The target is a NUDIX hydrolase domain-like protein from Scenedesmaceae.

Target sequence: MAAAEATKSTNPTPAARPTSAQSAGEGIPEKLGAGLLLCCQGKVLLLKRCSRHNDQTWGLPGGNAEPADQGLLSTALREAQEELGEVPAHEHRAQILTKRGKRNQKHYTVFLADVAPSTAQQYAPRLNAEHSEWRWVPWNDVTAANSGAADGLTLHPVVCRLAQQHAAEVQGVLHAGQQPEG

Starting minibinder: MSERDYLFEVWRRQYLEVIRNLRERARAYAEAGDRESAEFYLRIARGNAEEMLEWKRRERARQ

Modelled complex:
């Protein structure tokens, strides 16, 4: 099953397509996904894909919204639980909307969350068959890979979009998570 | 305006844009007569609005 078909499963079953959806203008999503970017000490948790789509790329836990979801955070957490086995204790800090596709039709919402250093040190996910590796990757390595500076780190398109268009927003969370509370 | 104030506004706008997009899709489905789809997107938008309110409380407490 292609990921594109799973994405379209977020459209409720009784109406395969609305007749007026295309008339609402550019940016109406055809694909709705959400994921969780876990952040700790300047690093982000990425998973190496082992699947038919975006194989061998490093992405964040996440997937497509489904009819039972109560919000995009619910989507992100449900998918993260499936892919990680257990989501580490975290605190949500921000939400970033990424858009992809020639008509900006693929919307993917990334929830950024802080993980305490002691939690991250003790944490190891139980990956399902769709991911072969996991790593706390320094954000600077992610931005370097996006510019072609880091060999061997092939990024999933959503992570690329974050690095290309939202780097300051991500860095803002990483810096805030490292500072003492006032 | 402090750096924290600037980042807060950047993130607030992201939350609002997601909610707006979900509501626009709900409206399109409603206009097409597909009430079940419209209600799905309204439910997702409501959940995101609730998370935005909780997010604002957390950020206010961090100051």
């Amino acid at each position: 099953m292609a990921a594109a078909e799973a994405t379209k499963s977020t459209n409720p079953t009784p109406a395969a397509r609305p007749t007026s959806a295309q008339s609402a203008g550019e940016g109406i999503p055809e694909k709705l996904g959400a994921g969780l970017l876990l952040c700790c000490q300047g690093k982000v948790l990425l998973l190496k894909r082992c699947s038919r789509h975006n194989d061998q790329t490093w992405g964040l836990p996440g997937g497509n919204a489904e009819p039972a979801d109560q919000g995009l955070l619910s989507t992100a957490l449900r998918e993260a639980q499936e892919e990680l086995g257990e989501v580490p204790a975290h605190e949500h800090r921000a939400q970033i909307l990424t858009k992809r596709g020639k008509r900006n039709q693929k919307h993917y919402t990334v929830f950024l969350a802080d993980v305490a250093p002691s939690t991250a040190q003790q944490y190891a996910p139980r990956l399902n068959a769709e991911h072969s590796e996991w790593r706390w990757v320094p954000w600077n390595d992610v931005t370097a890979a996006n510019s072609g500076a880091a060999d061997g780190l092939t990024l999933h398109p959503v992570v690329c979009r974050l690095a290309q268009q939202h780097a300051a927003e991500v860095q803002g969370v990483l810096h805030a998570g490292q500072q003492p509370e006032g | 305006m402090s750096e924290r104030d600037y980042l807060f506004e950047v993130w607030r706008r992201q939350y609002l844009e997601v909610i707006r997009n979900l509501r626009e899709r709900a409206r399109a489905y409603a206009e097409a007569g597909d009430r079940e789809s419209a209600e799905f997107y309204l439910r997702i938008a409501r959940g995101n609005a609730e998370e935005m309110l909780e997010w604002k409380r957390r950020e206010r407490a961090r100051q």

All structures and outcomes here come from computer prediction, and none has been measured at the bench.

## Variant 1

With phenylalanine in place of the binder's Ala28, isoleucine for Tyr29, tryptophan for Asn48 and asparagine for Arg58, predicted binding is far worse than for the starting baseline. Asn48 and Arg58 normally hydrogen-bond to the backbone of target Leu72 and His92, respectively. Disturbing those bonds could matter, but the variant has no reliable placement to inspect.

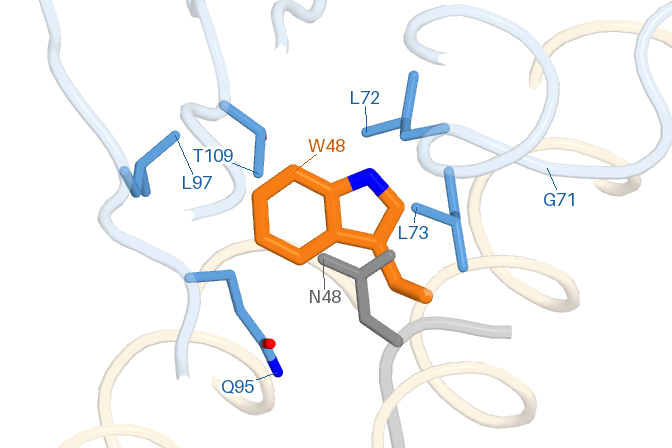
Tryptophan in place of Asn48 near target Leu72 and Leu73, with the old side chain gray, the new one orange and target residues blue. Each close-up shows one of several predicted models, with close polar atoms joined by dashes; some don't hold up in repeat predictions, and the text doesn't count them.

## Variant 2

Tryptophan in place of the binder's Val18, plus histidine for Arg58, is predicted to bind far worse. Val18 sits against target Gln95 and Leu97, where an indole ring may be too bulky. The complex is too uncertain to separate that from the change at 58.

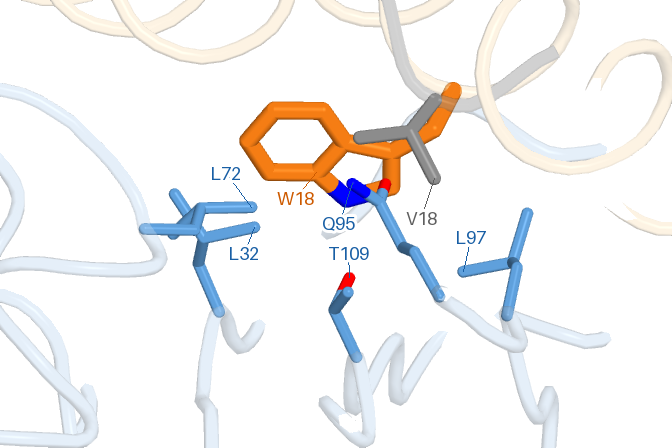
Tryptophan in place of Val18, overlaid on the earlier pose, near target Gln95, Leu97 and Thr109.

## Variant 3

The binder takes aspartate in place of Glu17, lysine for Ala32, arginine for Glu36 and valine for Ile44, and is predicted to bind much worse, with no dependable docking. Glu17 forms a salt bridge with target Lys99, while Ile44 touches target Asp69, Gly71 and Leu72. Both replacements keep the chemistry but may lack the reach.

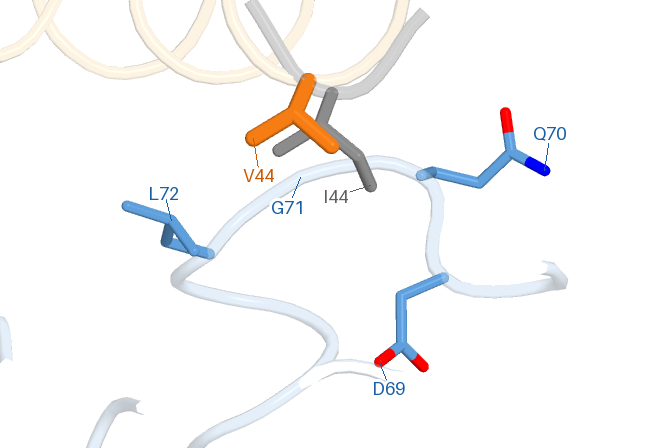
Valine in place of Ile44 beside target Asp69, Gly71 and Leu72.

## Variant 4

Isoleucines in place of the binder's Glu17 and Ala28, with lysines for Glu36 and Phe40, make predicted binding far worse. The acid facing target Lys99 goes, as does the ring resting on target Glu66 and Pro67. Either loss might explain why no convincing complex forms.

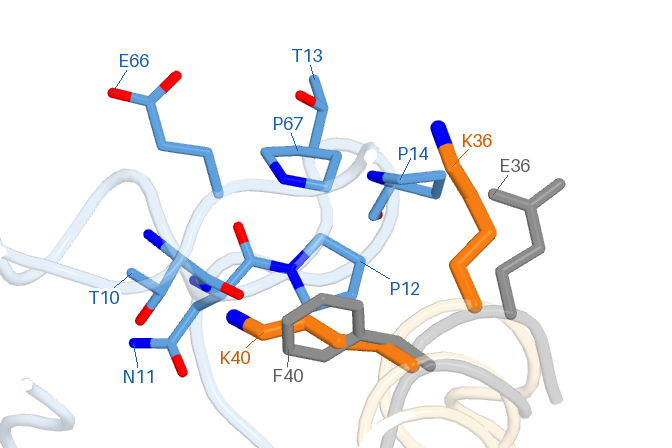
Lysines in place of Phe40 and Glu36, overlaid on the earlier pose, with target Thr10 to Pro14, Glu66 and Pro67.

## Variant 5

A binder with isoleucine in place of both Glu17 and Gln63 is also predicted to bind far worse, and its position is unresolved. Gln63, at the chain's end, has no lasting target contact. Suspicion therefore falls on Glu17, since isoleucine might still touch target Leu97 but cannot pair with Lys99.

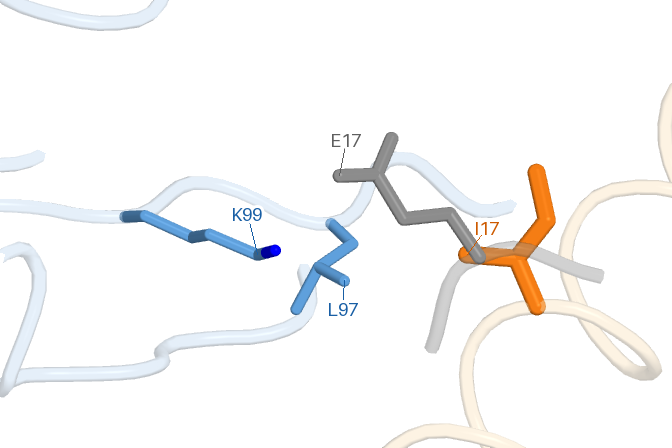
Isoleucine in place of Glu17 next to target Leu97 and Lys99.

## Variant 6

With serine in place of Arg25 and proline for Arg35, the binder is predicted to bind better, and this becomes the baseline. Ser25 still touches target Pro29 but gives up arginine's hydrogen bond to its backbone. Position 35 stays out of contact.

The binder also shifts. Its Trp11 gains target Arg93, its Leu7 and Trp11 leave Gly172, and its Gln14 switches its hydrogen bond from the backbone of target Leu97 to that of Gln95. A smaller residue at 25 may permit this seating, though proline could contribute by shaping the start of the second helix.

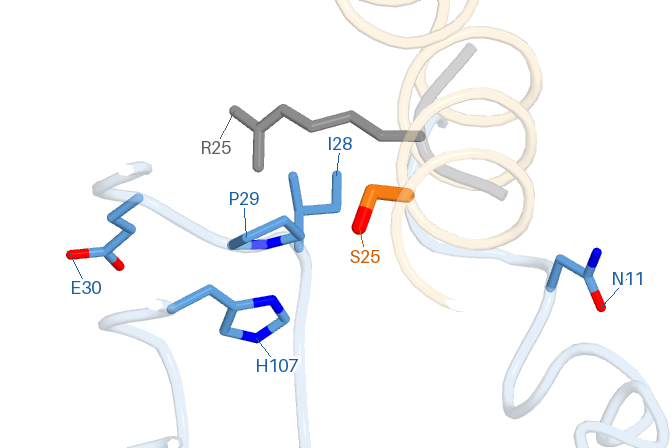
Serine in place of Arg25 beside target Ile28, Pro29 and Glu30.

## Variant 7

Methionines in place of the binder's Val18 and Glu51, phenylalanine for Asn21 and leucine for Tyr41 give far worse predicted binding and no trustworthy pose. In the baseline, Glu51 hydrogen-bonds to the backbone of target Leu73 and Ser74, and Asn21 to target Lys99 and His107. The greasy replacements cannot reproduce that, though their separate costs are unknown.

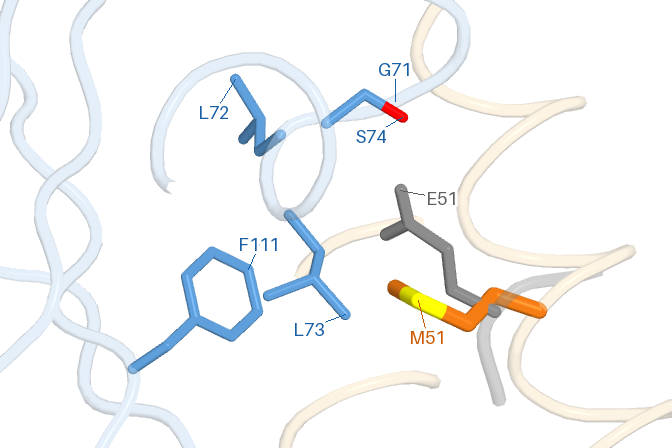
Methionine in place of Glu51 near target Gly71 to Ser74.

## Variant 8

Glutamate in place of the binder's Arg43, with lysine for Arg62, leaves predicted binding about the same, so the baseline stays. Position 43 loses its hydrogen bonds to the backbone of target Pro67 and Asp69. As the binder shifts, its Lys62 pairs with target Glu91 and its Phe40 reaches target Leu32. Either these gains compensate or the lost bonds matter little.

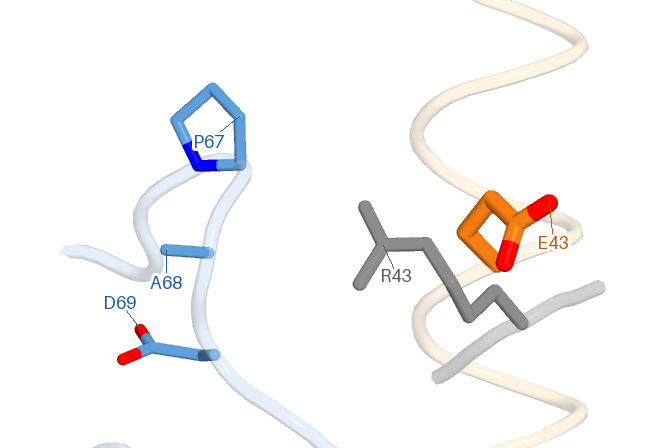
Glutamate in place of Arg43 near target Pro67, Ala68 and Asp69.

## Variant 9

This binder has serine in place of Tyr15, glutamate for Leu22 and arginines for Glu51 and Glu59, and is predicted to bind far worse. With no credible complex, only the old contacts offer clues. A charge replaces the leucine lying against target Leu32 and Leu72, and the ring on target Gln95 disappears. The acids facing the target's Leu73 backbone and Arg93 both turn positive.

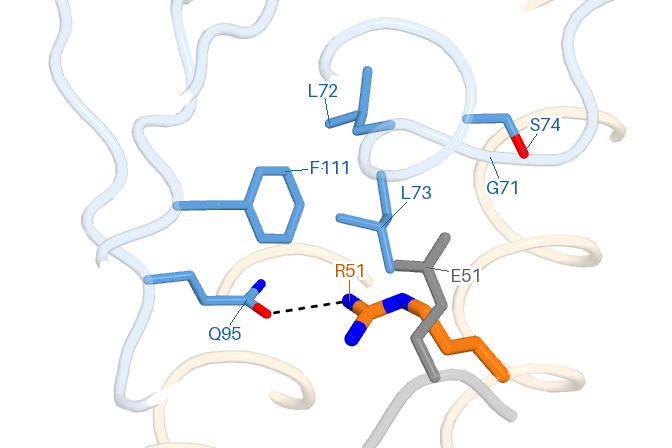
Arginine in place of Glu51 near target Leu73, Ser74 and Phe111.

## Variant 10

Predicted binding is essentially unchanged with aspartate in place of the binder's Glu31 and asparagine for Tyr41, and neither is kept. Position 31 has no stable contact either way. Tyr41 covers target Pro29 and Leu32, whereas asparagine only grazes Leu32, so that ring appears dispensable.

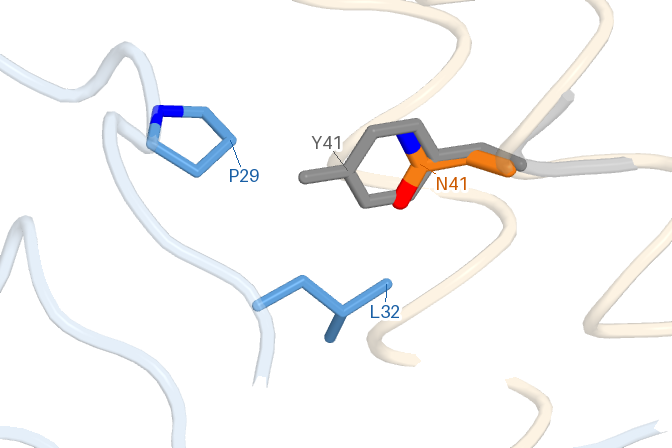
Asparagine in place of Tyr41 near target Pro29 and Leu32.

## Variant 11

Alanines in place of the binder's Val18 and Arg58, tyrosine for Leu22 and valine for Arg43 are predicted to bind far worse, leaving the docking uncertain. Arg58 has no regular contact in this baseline, and variant 8 tolerates losing Arg43. More likely, tyrosine crowds target Leu32 and Leu72, or alanine leaves a gap by Gln95 and Thr109.

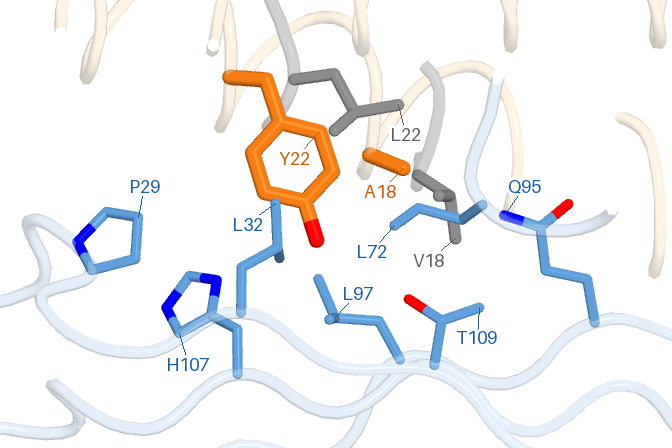
Tyrosine in place of Leu22 and alanine in place of Val18 near target Leu32, Leu72, Gln95 and Thr109.

## Variant 12

With tryptophan in place of Glu3, glutamate for Ser25, aspartate for Glu31 and isoleucine for Phe40, the binder is predicted to bind worse. Position 40 moves from target Ala65, Glu66 and Pro67 to Gly27 and Ile28, and position 25 from target Pro29 to His107. The binder's Tyr29 also lets go of target Ile28 and Pro29. New contacts, such as binder Trp11 on target His92 and Phe111, apparently do not repay these losses.

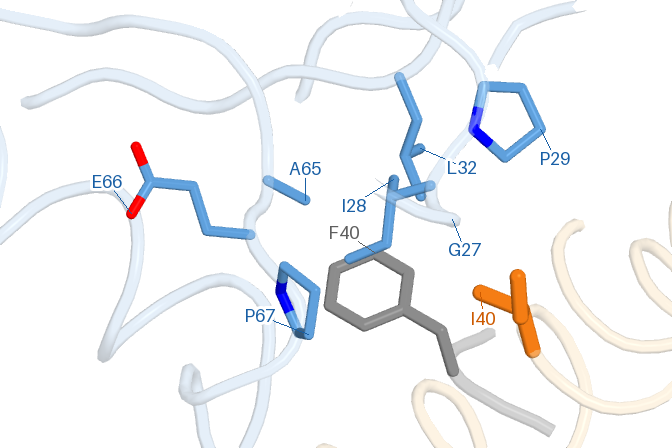
Isoleucine in place of Phe40 with target Gly27, Ile28 and Ala65 to Pro67.

## Variant 13

Lysine in place of the binder's Gln14, plus alanine for Arg58, is predicted to bind about as well as the baseline, which stays. Position 14 trades its packing and backbone hydrogen bond at target Gln95 for a salt bridge with Glu169, seemingly an even exchange. Position 58 touches nothing consistently before or after.

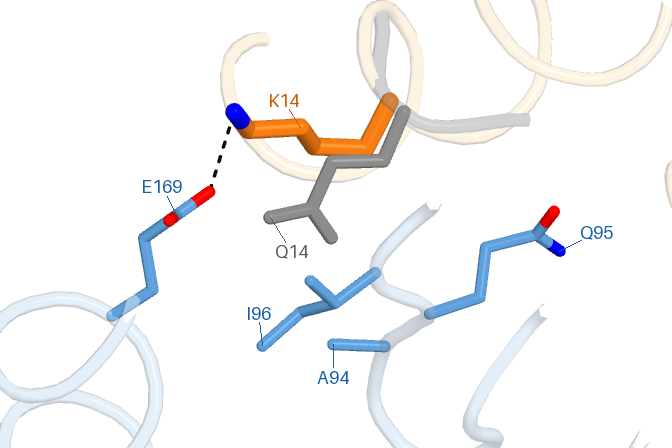
Lysine in place of Gln14 near target Gln95 and Glu169.

## Variant 14

The binder takes asparagine in place of Trp11, lysine for Gln14, phenylalanine for Tyr15 and methionine for Asn21, and is predicted to bind better. All four carry into the new baseline.

Asn11 loses tryptophan's contact with target Val173 but keeps Arg93 and Ala94, and adds hydrogen bonds to His92 and to Gln95, including its backbone. A small amide plausibly suits this polar strand. Binder Lys14 pairs with target Glu169 while touching Gln95, and binder Phe15 spans target His92 and Gln95. Met21 gives up hydrogen bonds to target Lys99 and His107 and lies against Leu97 and His107. Since Lys14 brings no gain in variant 13, the benefit probably involves the other mutations or their combination.

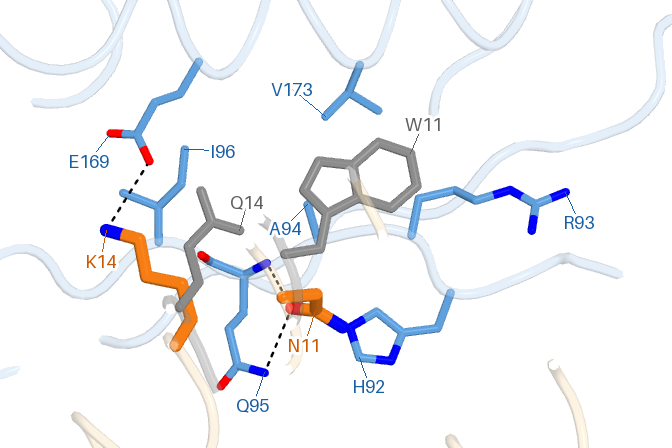
Asparagine in place of Trp11 and lysine in place of Gln14 near target His92 to Ile96 and Glu169.

## Variant 15

Isoleucines in place of the binder's Leu7 and Phe15, phenylalanine for Tyr29 and threonine for Ile44 lead to worse predicted binding. Ile15 no longer reaches target His92, and Phe29 lacks the hydroxyl to bond with the target's Pro29 backbone. Binder Asn11 and Lys14 also lose some of their hold on target Gln95. Thr44 still touches target Leu72, so the damage may lie mainly on the first helix.

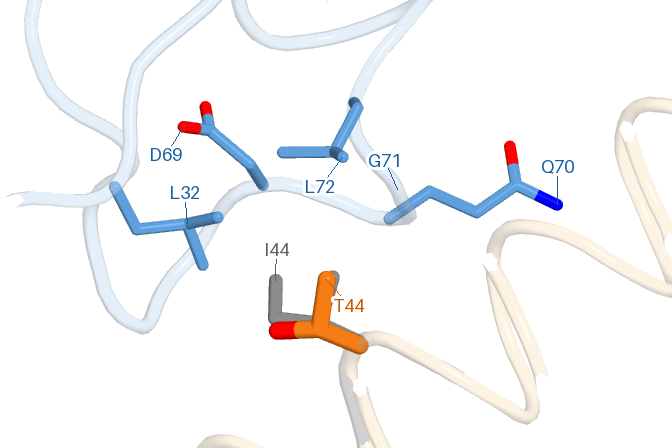
Threonine in place of Ile44 near target Leu32 and Asp69 to Leu72.

## Variant 16

Glutamate in place of the binder's Ala28, with arginine for Ile44, makes no real difference to predicted binding and is not adopted. Glu28 swaps contact with target Ile28 for a hydrogen bond to Thr19. Arg44 leaves target Leu72 for Leu32 and bonds to the backbone of Pro67, Asp69 and Gln70. Binder Arg43 meanwhile loses its bond to target Asp69, so one arginine may simply be taking over from the other.

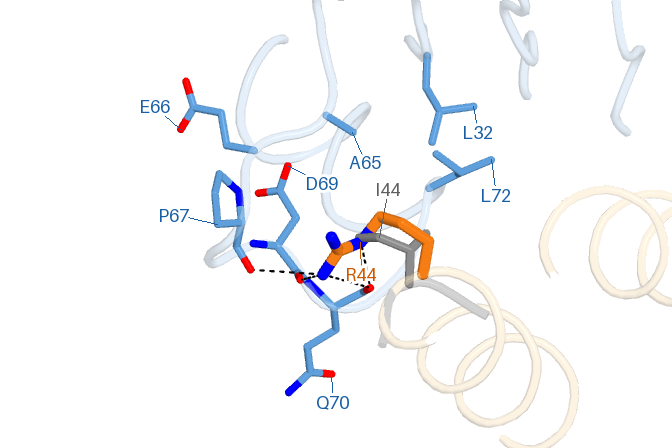
Arginine in place of Ile44 near target Leu32, Pro67, Asp69 and Gln70.

## Variant 17

With histidine in place of Arg4 and asparagine for Val18, the binder is predicted to bind much as before, and the baseline stands. His4 loses a salt bridge to target Glu181 but also avoids repulsion from Arg93. Asn18 touches target Leu97 and hydrogen-bonds to Thr109, while binder Arg62 loses its pairing with target Glu91. These changes appear to cancel.

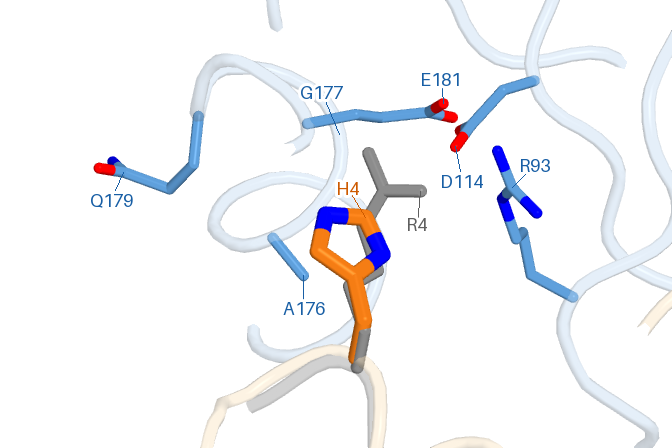
Histidine in place of Arg4 near target Arg93, Gln179 and Glu181.

## What the target wants

The best design is variant 14, which includes the mutations of variant 6. It is predicted to bind far better than the start, with a confidently modelled interface.

Final sequence: MSERDYLFEVNRRKFLEVIRMLRESARAYAEAGDPESAEFYLRIARGNAEEMLEWKRRERARQ

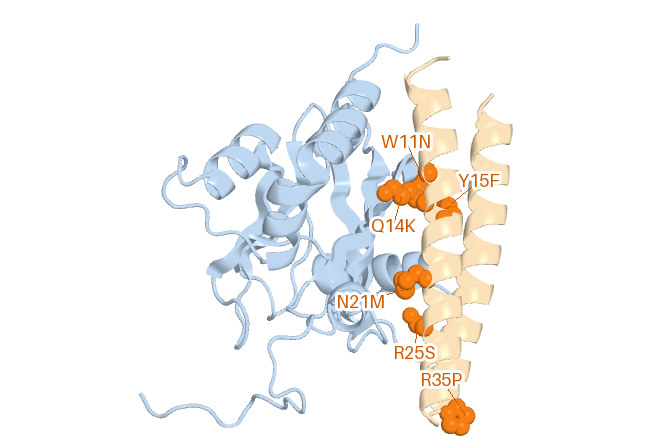
The final complex, with the target pale blue, the binder pale orange and side chains that differ from the start as orange spheres.

On the binder's first helix, the predictions favor a small amide at 11, lysine at 14 and an aromatic ring at 15, together engaging target His92 to Gln95 and Glu169. They also favor methionine at 21 against target Leu97 and His107, leucine at 22 against Leu32 and Leu72, and serine at 25 and tyrosine at 29 by Pro29.

On the second helix, they favor keeping proline at 35 and phenylalanine at 40, the latter against target Ala65 to Pro67. Binder Asn48 and Glu51 supply hydrogen bonds to the target backbone between Gly71 and Ser74, and Trp55 rests on target His92. Binder positions 4, 31, 41, 43, 44, 58 and 62 each tolerate at least one substitution.

The predictions argue against replacing the binder's Leu22, Phe40, Asn48 or Glu51, and against losing Glu17, at least in the starting pose. At 18, valine and the similarly sized asparagine are tolerated, while larger and smaller residues appear only in variants predicted to bind far worse. Every variant carries several mutations, so these preferences are inferences from combinations.